Sequence changes at the interface between an antibody Fv and the plasmid stabilization protein from Bacillales

The surface covered by the antibody is a patch of β-strands bordered by loops and helix ends. Its middle is largely hydrophobic and aromatic, one side carries acidic residues, and the other is a polar loop rich in asparagine, threonine and glycine. It belongs to the plasmid stabilization protein from Bacillales, possibly one domain of it. The structures described here, and the effect of each sequence change, are inferred from a structure prediction model and not measured. Whether any of these antibodies binds in reality is unknown.

Target sequence: MKSDRYKVLWTTYARVALARMKKYKVDPMNVFRRSNSVLADDPKYKADGVSDFPGFEFNGYYWVLIGNIIIIYRIDEELHEVHVDACYFANTGMSHYVFWGIDPDEE

Starting antibody, VH then VL: VH: EVQLVESGGGLVKPGGSLRLSCAASGFTISDYDMHWVRQAPGKGLEWVSSINGLTGRTYYADSVKGRFTISRDNSGNSLFLQMNSLRVEDTAVYYCARASGGYDDDDAPFNIDNWGQGTLVTVSS VL: QSVLTQTPSASGTPGQRVTISCSGSRSIFGNMLVYWFQQFPGAAPQLLIYRGKYRASGVPARFSGSKSDTSASLAISGLRSEDEAHYYCAAFNFILMYWVFGGGTKVTVL

Residues are numbered sequentially along each chain, not by an antibody scheme. In the starting model, VL covers the acidic and aromatic side. VL R51 forms a salt bridge with target D48 and a hydrogen bond to the backbone of target L65, VL R26 pairs with target D52, and VL F94 packs against target W63, I70 and A90. VH covers the polar side, where VH N52 hydrogen-bonds to target N91, and VH P109 and F110 pack around target L65, G67, N68 and A90. Each mutant below is compared with the parent sequence, meaning the best antibody found up to that point.

The first mutant carries the replacement L54V in CDR-H2 of VH, and it is predicted to bind better than the starting antibody. VH L54 packs on target F89, whereas the shorter V54 makes only slight contact with target N91. The contacts gained lie in CDR-H3, where VH D106 reaches target G67 and N68 and VH D107 forms a salt bridge with target R34. The improvement may therefore come from this rearrangement more than from valine itself. V54 is kept in the parent sequence.

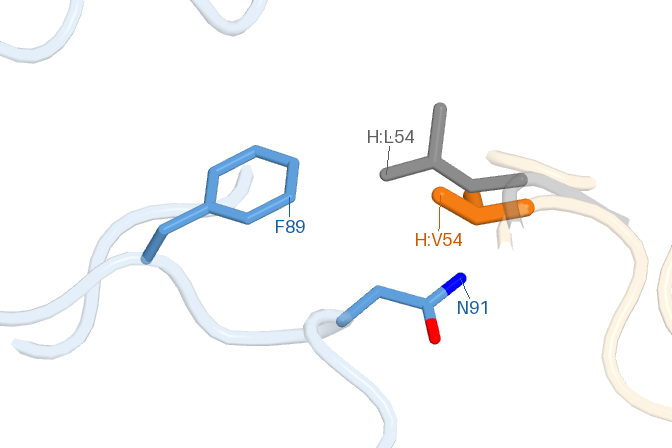
Close-up of VH L54V with target residues F89 and N91; the old side chain is gray, the new one orange and the target blue. Only one of the repeated predictions is pictured each time, with dashes for its possible hydrogen bonds; the text goes by what most predictions agree on, which may be fewer bonds.

The next mutant combines D33Q in CDR-H1 of VH with N31D in CDR-L1 and L96P in CDR-L3 of VL. It is predicted to bind far worse, and the parent sequence is unchanged. In the parent, VL N31 hydrogen-bonds to the backbone of target D52 and packs on D52 and F53, VL L96 packs on target H96, and VH D33 lightly touches target N91. The model places none of the three new side chains with confidence. An acidic residue at VL 31 would sit beside the acidic D52, which probably disfavors it, but the three effects cannot be separated.

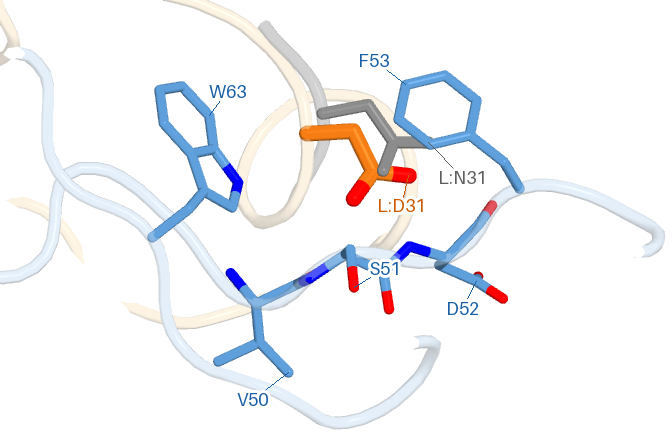
Close-up of VL N31D, laid onto the pose of the earlier design, with target residues V50, S51, D52, F53 and W63.

Another triple mutant has D33N in CDR-H1 and G101N in CDR-H3 of VH, with I95A in CDR-L3 of VL. This one comes out ahead in the prediction, and all three replacements enter the parent sequence. VH N33 hydrogen-bonds to target N91, which D33 merely brushed. VH N101 forms a hydrogen bond to target N68 through its backbone, where G101 had no steady contact. VL I95 packed on target F53, S95, H96 and F99; A95 gives up that packing and bonds to H96 through its backbone. Nearby, VH Y103 gains a hydrogen bond to the backbone of target Y24 and packs on N68, while VH D106 loses its contacts with target R34, G67 and N68. The new polar contacts plausibly outweigh the lost packing, but no single replacement can be credited.

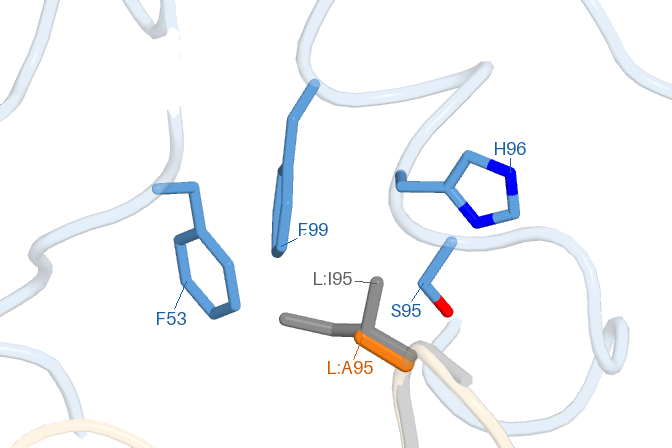
Close-up of VL I95A with target residues F53, S95, H96 and F99.

In the mutant with R57M in CDR-H2 and D106K in CDR-H3 of VH, together with M32E in CDR-L1 of VL, predicted binding is essentially unchanged, and the parent sequence stands. VH R57 packs on target M94, and M57 touches it lightly. VH K106 grazes target R34, where D106 had no steady contact. VL E32 brushes target D48 and W63 just as M32 did. VL L96 also loses its packing on target H96. All three positions make weak contacts at most, which probably explains why so much chemical change has so little effect.

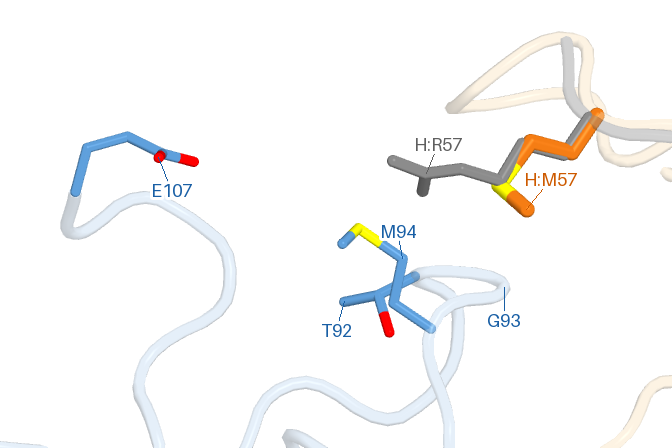
Close-up of VH R57M with target residues T92, G93, M94 and E107.

The single replacement T55D in CDR-H2 of VH is predicted to improve binding, and D55 joins the parent sequence. VH T55 packs on target T92; D55 hydrogen-bonds to it instead. VH V54 now packs on target N91, while VH Y59 loses its hydrogen bond to the backbone of target G93. A likely reason is that the charged, strongly polar aspartate suits this polar loop, and its bond to T92 makes up for the one lost at Y59.

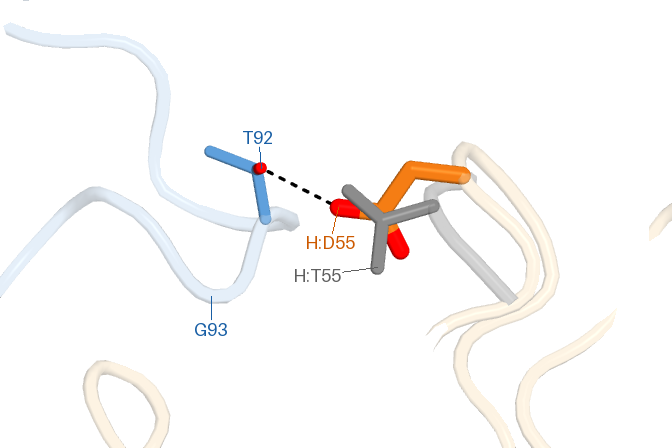
Close-up of VH T55D with target residues T92 and G93.

Replacement Y59Q, also in CDR-H2 of VH, leaves predicted binding about where it was, so the parent sequence keeps Y59. In the parent this tyrosine only grazes target G93, and Q59 has no steady target contact. There is little interaction here to lose, which fits the neutral result.

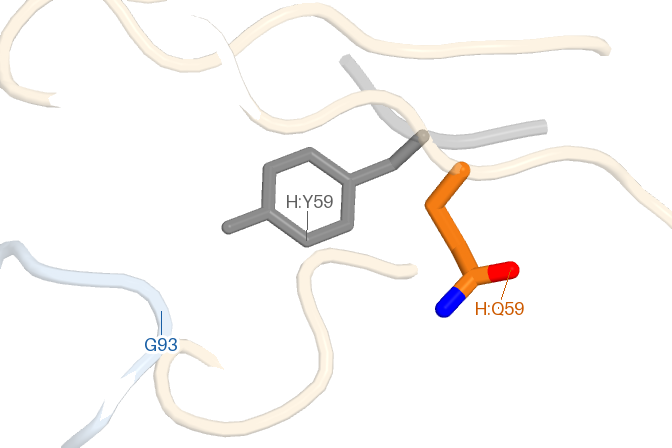
Close-up of VH Y59Q with target residue G93.

The mutant N101G restores the starting residue in CDR-H3 of VH, and it comes out behind in the prediction; N101 stays. The backbone hydrogen bond from VH N101 to target N68 is reduced to a light touch. VH Y103 loses both its hydrogen bond to the backbone of target Y24 and its packing on N68, and the bond regained between VH Y59 and G93 does not compensate. Glycine is more flexible than asparagine, so the loop may hold these contacts less well. Because this is a single change, it supports a real contribution from N101 within the model.

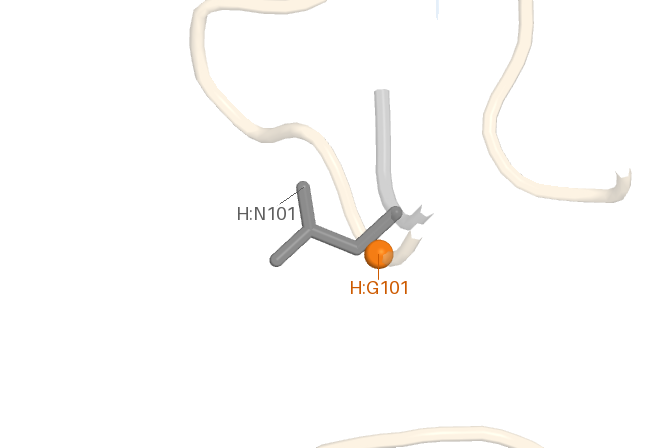
Close-up of VH N101G; no target residue is close enough to be drawn.

R57D in CDR-H2 and Y103D in CDR-H3 of VH, joined by F94L in CDR-L3 of VL, give a mutant that is predicted to bind worse than the parent sequence, which is retained. VH D57 barely reaches target G93 and no longer packs on M94. VH D103 loses the bond to the backbone of target Y24 and most of the contact with N68. VL L94 still packs on target W63 and I70, adds F99, and gains a backbone hydrogen bond to target S95. VH D106 also gains contacts with target R34 and G67. The small, charged aspartate cannot replace the packing of tyrosine at VH 103, which may explain part of the loss, but the replacements are not separated.

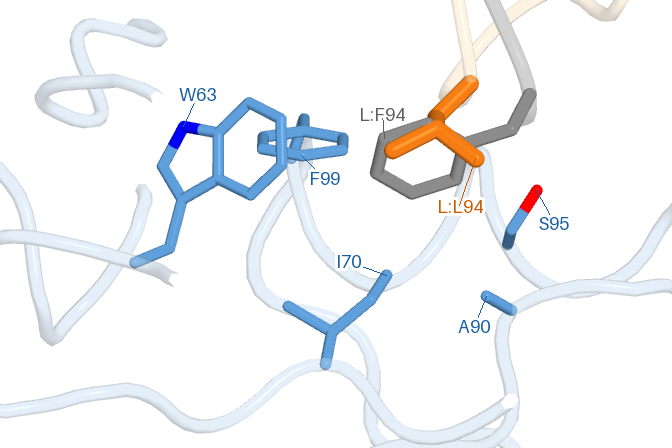
Close-up of VL F94L with target residues W63, I70, A90, S95 and F99.

With L96Y in CDR-L3 of VL, the mutant is predicted to bind about as well as the parent sequence, and L96 is kept. Both side chains pack on target H96. The histidine apparently accepts an aliphatic or an aromatic neighbor equally well.

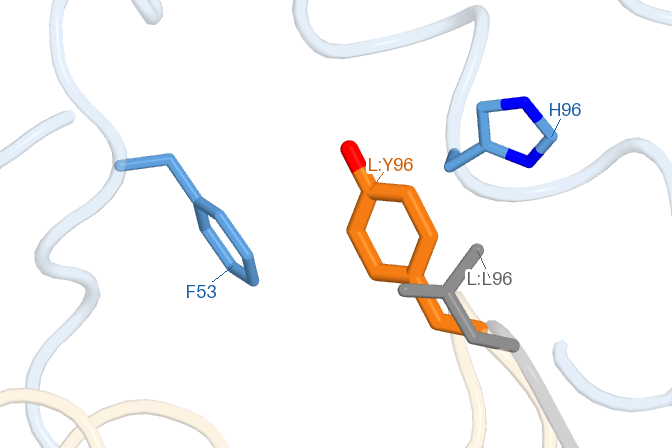
Close-up of VL L96Y with target residues F53 and H96.

Replacement R51W in CDR-L2 of VL is predicted to impair binding severely, and the parent sequence is unchanged. VL R51 packs on target D48, forms a salt bridge with it and hydrogen-bonds to the backbone of target L65. W51 keeps only packing on L65. VH P109 also loses contact with L65, and VL L33 with D48. Tryptophan carries no charge to pair with D48, the most probable reason for the loss.

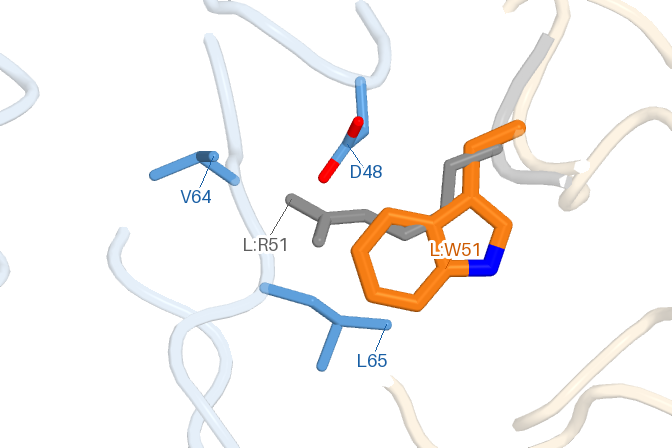
Close-up of VL R51W with target residues D48, V64 and L65.

The mutant with N52S in CDR-H2 of VH, S27R in CDR-L1 and R51N in CDR-L2 of VL is also predicted to bind far worse; none of its changes is carried forward. VH S52 loses the hydrogen bond to target N91. VL R27 gains a salt bridge with target D52 and a hydrogen bond to its backbone, where S27 hardly touched it. VL N51 merely grazes target D48. Several CDR-L3 residues shift onto target W100, and VH R57 leaves M94. Asparagine is shorter than arginine and uncharged, so the loss at D48 probably weighs heavily, though N52S may contribute. The new salt bridge at D52 does not rescue the mutant.

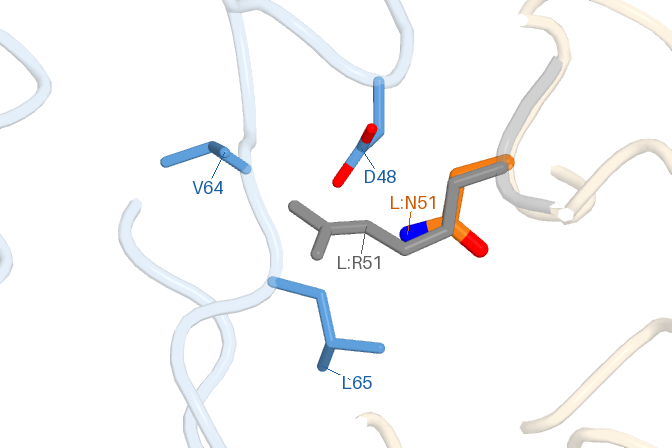
Close-up of VL R51N with target residues D48, V64 and L65.

Three VL replacements, R51Y and K53Q in CDR-L2 and F94L in CDR-L3, make a mutant that comes out behind in the prediction, leaving the parent sequence in place. VL Y51 packs on target L65 but loses target D48 altogether. VL K53 hydrogen-bonds to the backbone of target Y45; Q53 bonds to the Y45 side chain and keeps the packing. VL L94 retains W63 and I70 and adds a backbone hydrogen bond to target S95. The missing positive charge at VL 51 is the clearest deficit, although the shares of the three changes remain unknown.

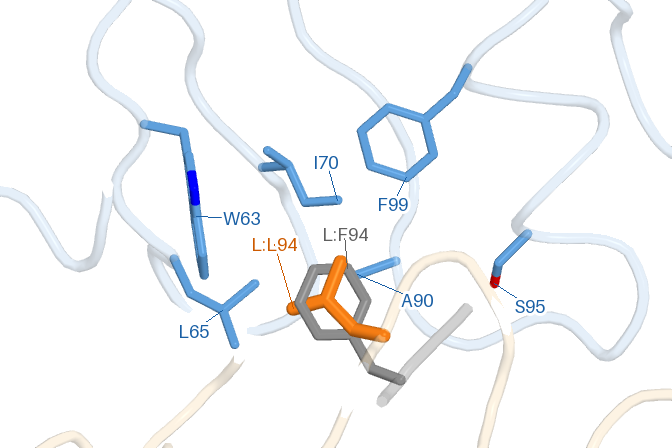
Close-up of VL F94L with target residues W63, L65, I70, A90, S95 and F99.

Charge reversal at the same CDR-L2 position, VL R51E, is predicted to weaken binding greatly, and R51 stays in the parent sequence. The model gives no reliable placement for E51, so its contacts cannot be described. A negative side chain facing target D48 would be repelled where arginine is attracted, which is probably the cause.

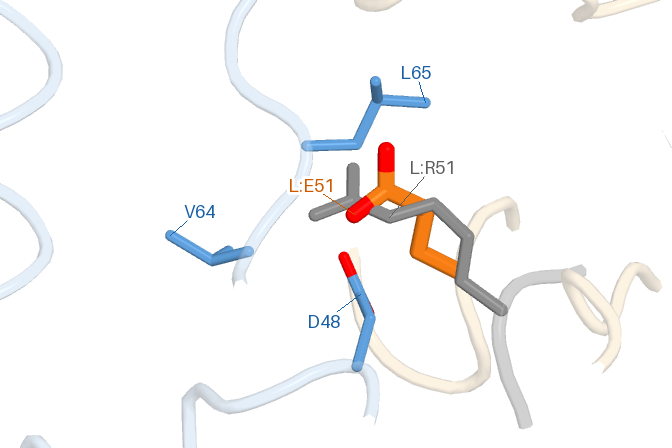
Close-up of VL R51E with target residues D48, V64 and L65.

P109H in CDR-H3 of VH, with N31Y in CDR-L1 and A95Y in CDR-L3 of VL, yields a mutant predicted to bind much worse, and the parent sequence remains. VH H109 keeps target L65 and G67 but loses N68. VL Y31 packs on target F53 without the hydrogen bond to the backbone of D52. VL Y95 packs on more of the target than A95 does, touching F53, S95, H96 and F99. Meanwhile VH N101 loses its backbone bond to N68, and VL L33 its packing on D48. The two bulky tyrosines may disturb the fit around them, but the cause cannot be assigned to one position.

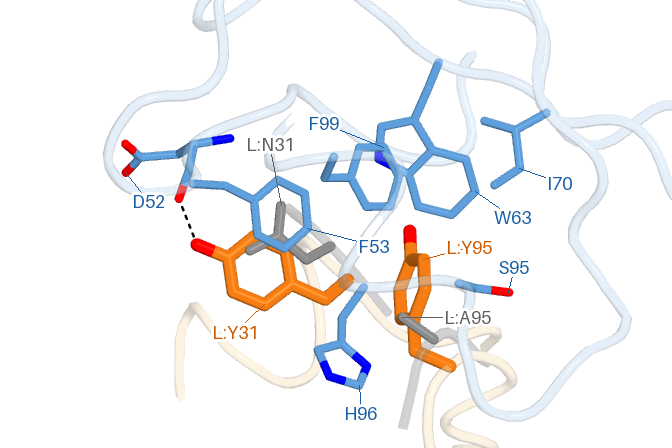
Close-up of VL A95Y and N31Y with target residues D52, F53, W63, I70, S95, H96 and F99.

R57D, made alone in CDR-H2 of VH, leaves predicted binding much the same, and the parent sequence retains R57. The packing of VH R57 on target M94 disappears, and D57 has no steady contact. That packing evidently counts for little in the model, so R57D is unlikely to explain much of the loss seen when it was combined with Y103D and F94L.

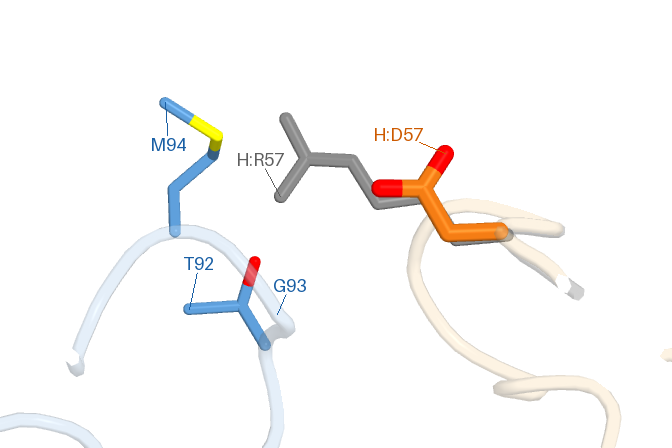
Close-up of VH R57D with target residues T92, G93 and M94.

The best antibody overall is the parent sequence with VH D33N, L54V, T55D and G101N and VL I95A. It is predicted to bind far better than the starting antibody.

Best antibody, VH then VL: VH: EVQLVESGGGLVKPGGSLRLSCAASGFTISDYNMHWVRQAPGKGLEWVSSINGVDGRTYYADSVKGRFTISRDNSGNSLFLQMNSLRVEDTAVYYCARASNGYDDDDAPFNIDNWGQGTLVTVSS VL: QSVLTQTPSASGTPGQRVTISCSGSRSIFGNMLVYWFQQFPGAAPQLLIYRGKYRASGVPARFSGSKSDTSASLAISGLRSEDEAHYYCAAFNFALMYWVFGGGTKVTVL

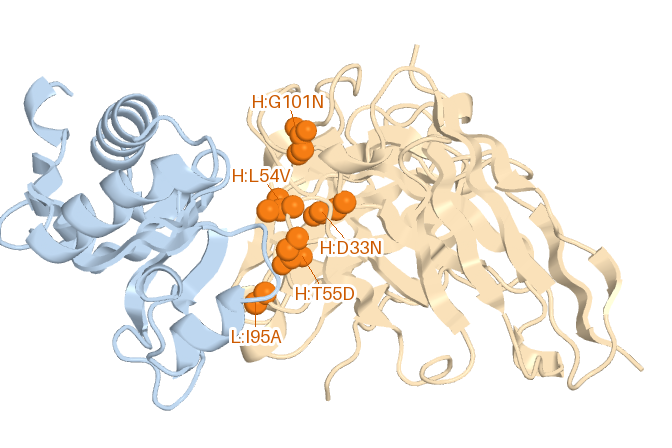
The whole final complex, with the target pale blue, the antibody pale orange and the side chains that differ from the start shown as orange spheres.

For this target, the predictions favor one firm anchor above all: arginine at VL 51, paired with target D48 and bonded to the backbone of L65. Tryptophan and glutamate each cost a great deal there on their own, and asparagine and tyrosine fail in combinations. Against the polar loop around target N91 and T92, they favor short side chains in CDR-H2, with valine at VH 54 and aspartate at VH 55, both supported by single changes. Asparagine at VH 101 is favored over glycine, and it accompanies useful contacts of VH Y103 with target Y24 and N68.

Other preferences are less certain because the changes came together. Asparagine at VH 33 and alanine at VL 95 arrived in a successful trio, while glutamine and tyrosine at those positions appeared in poor ones. Asparagine at VL 31, phenylalanine at VL 94, and tyrosine at VH 103 look worth keeping, but no single change tests them. VH 57, VH 59 and VL 96 tolerate the single changes tried, so they offer room for other aims, though proline at VL 96 occurs in a failed combination. The main things to avoid are losing the positive charge opposite D48 and, more tentatively, placing an acidic residue beside D52 or large side chains at VL 31 and VL 95.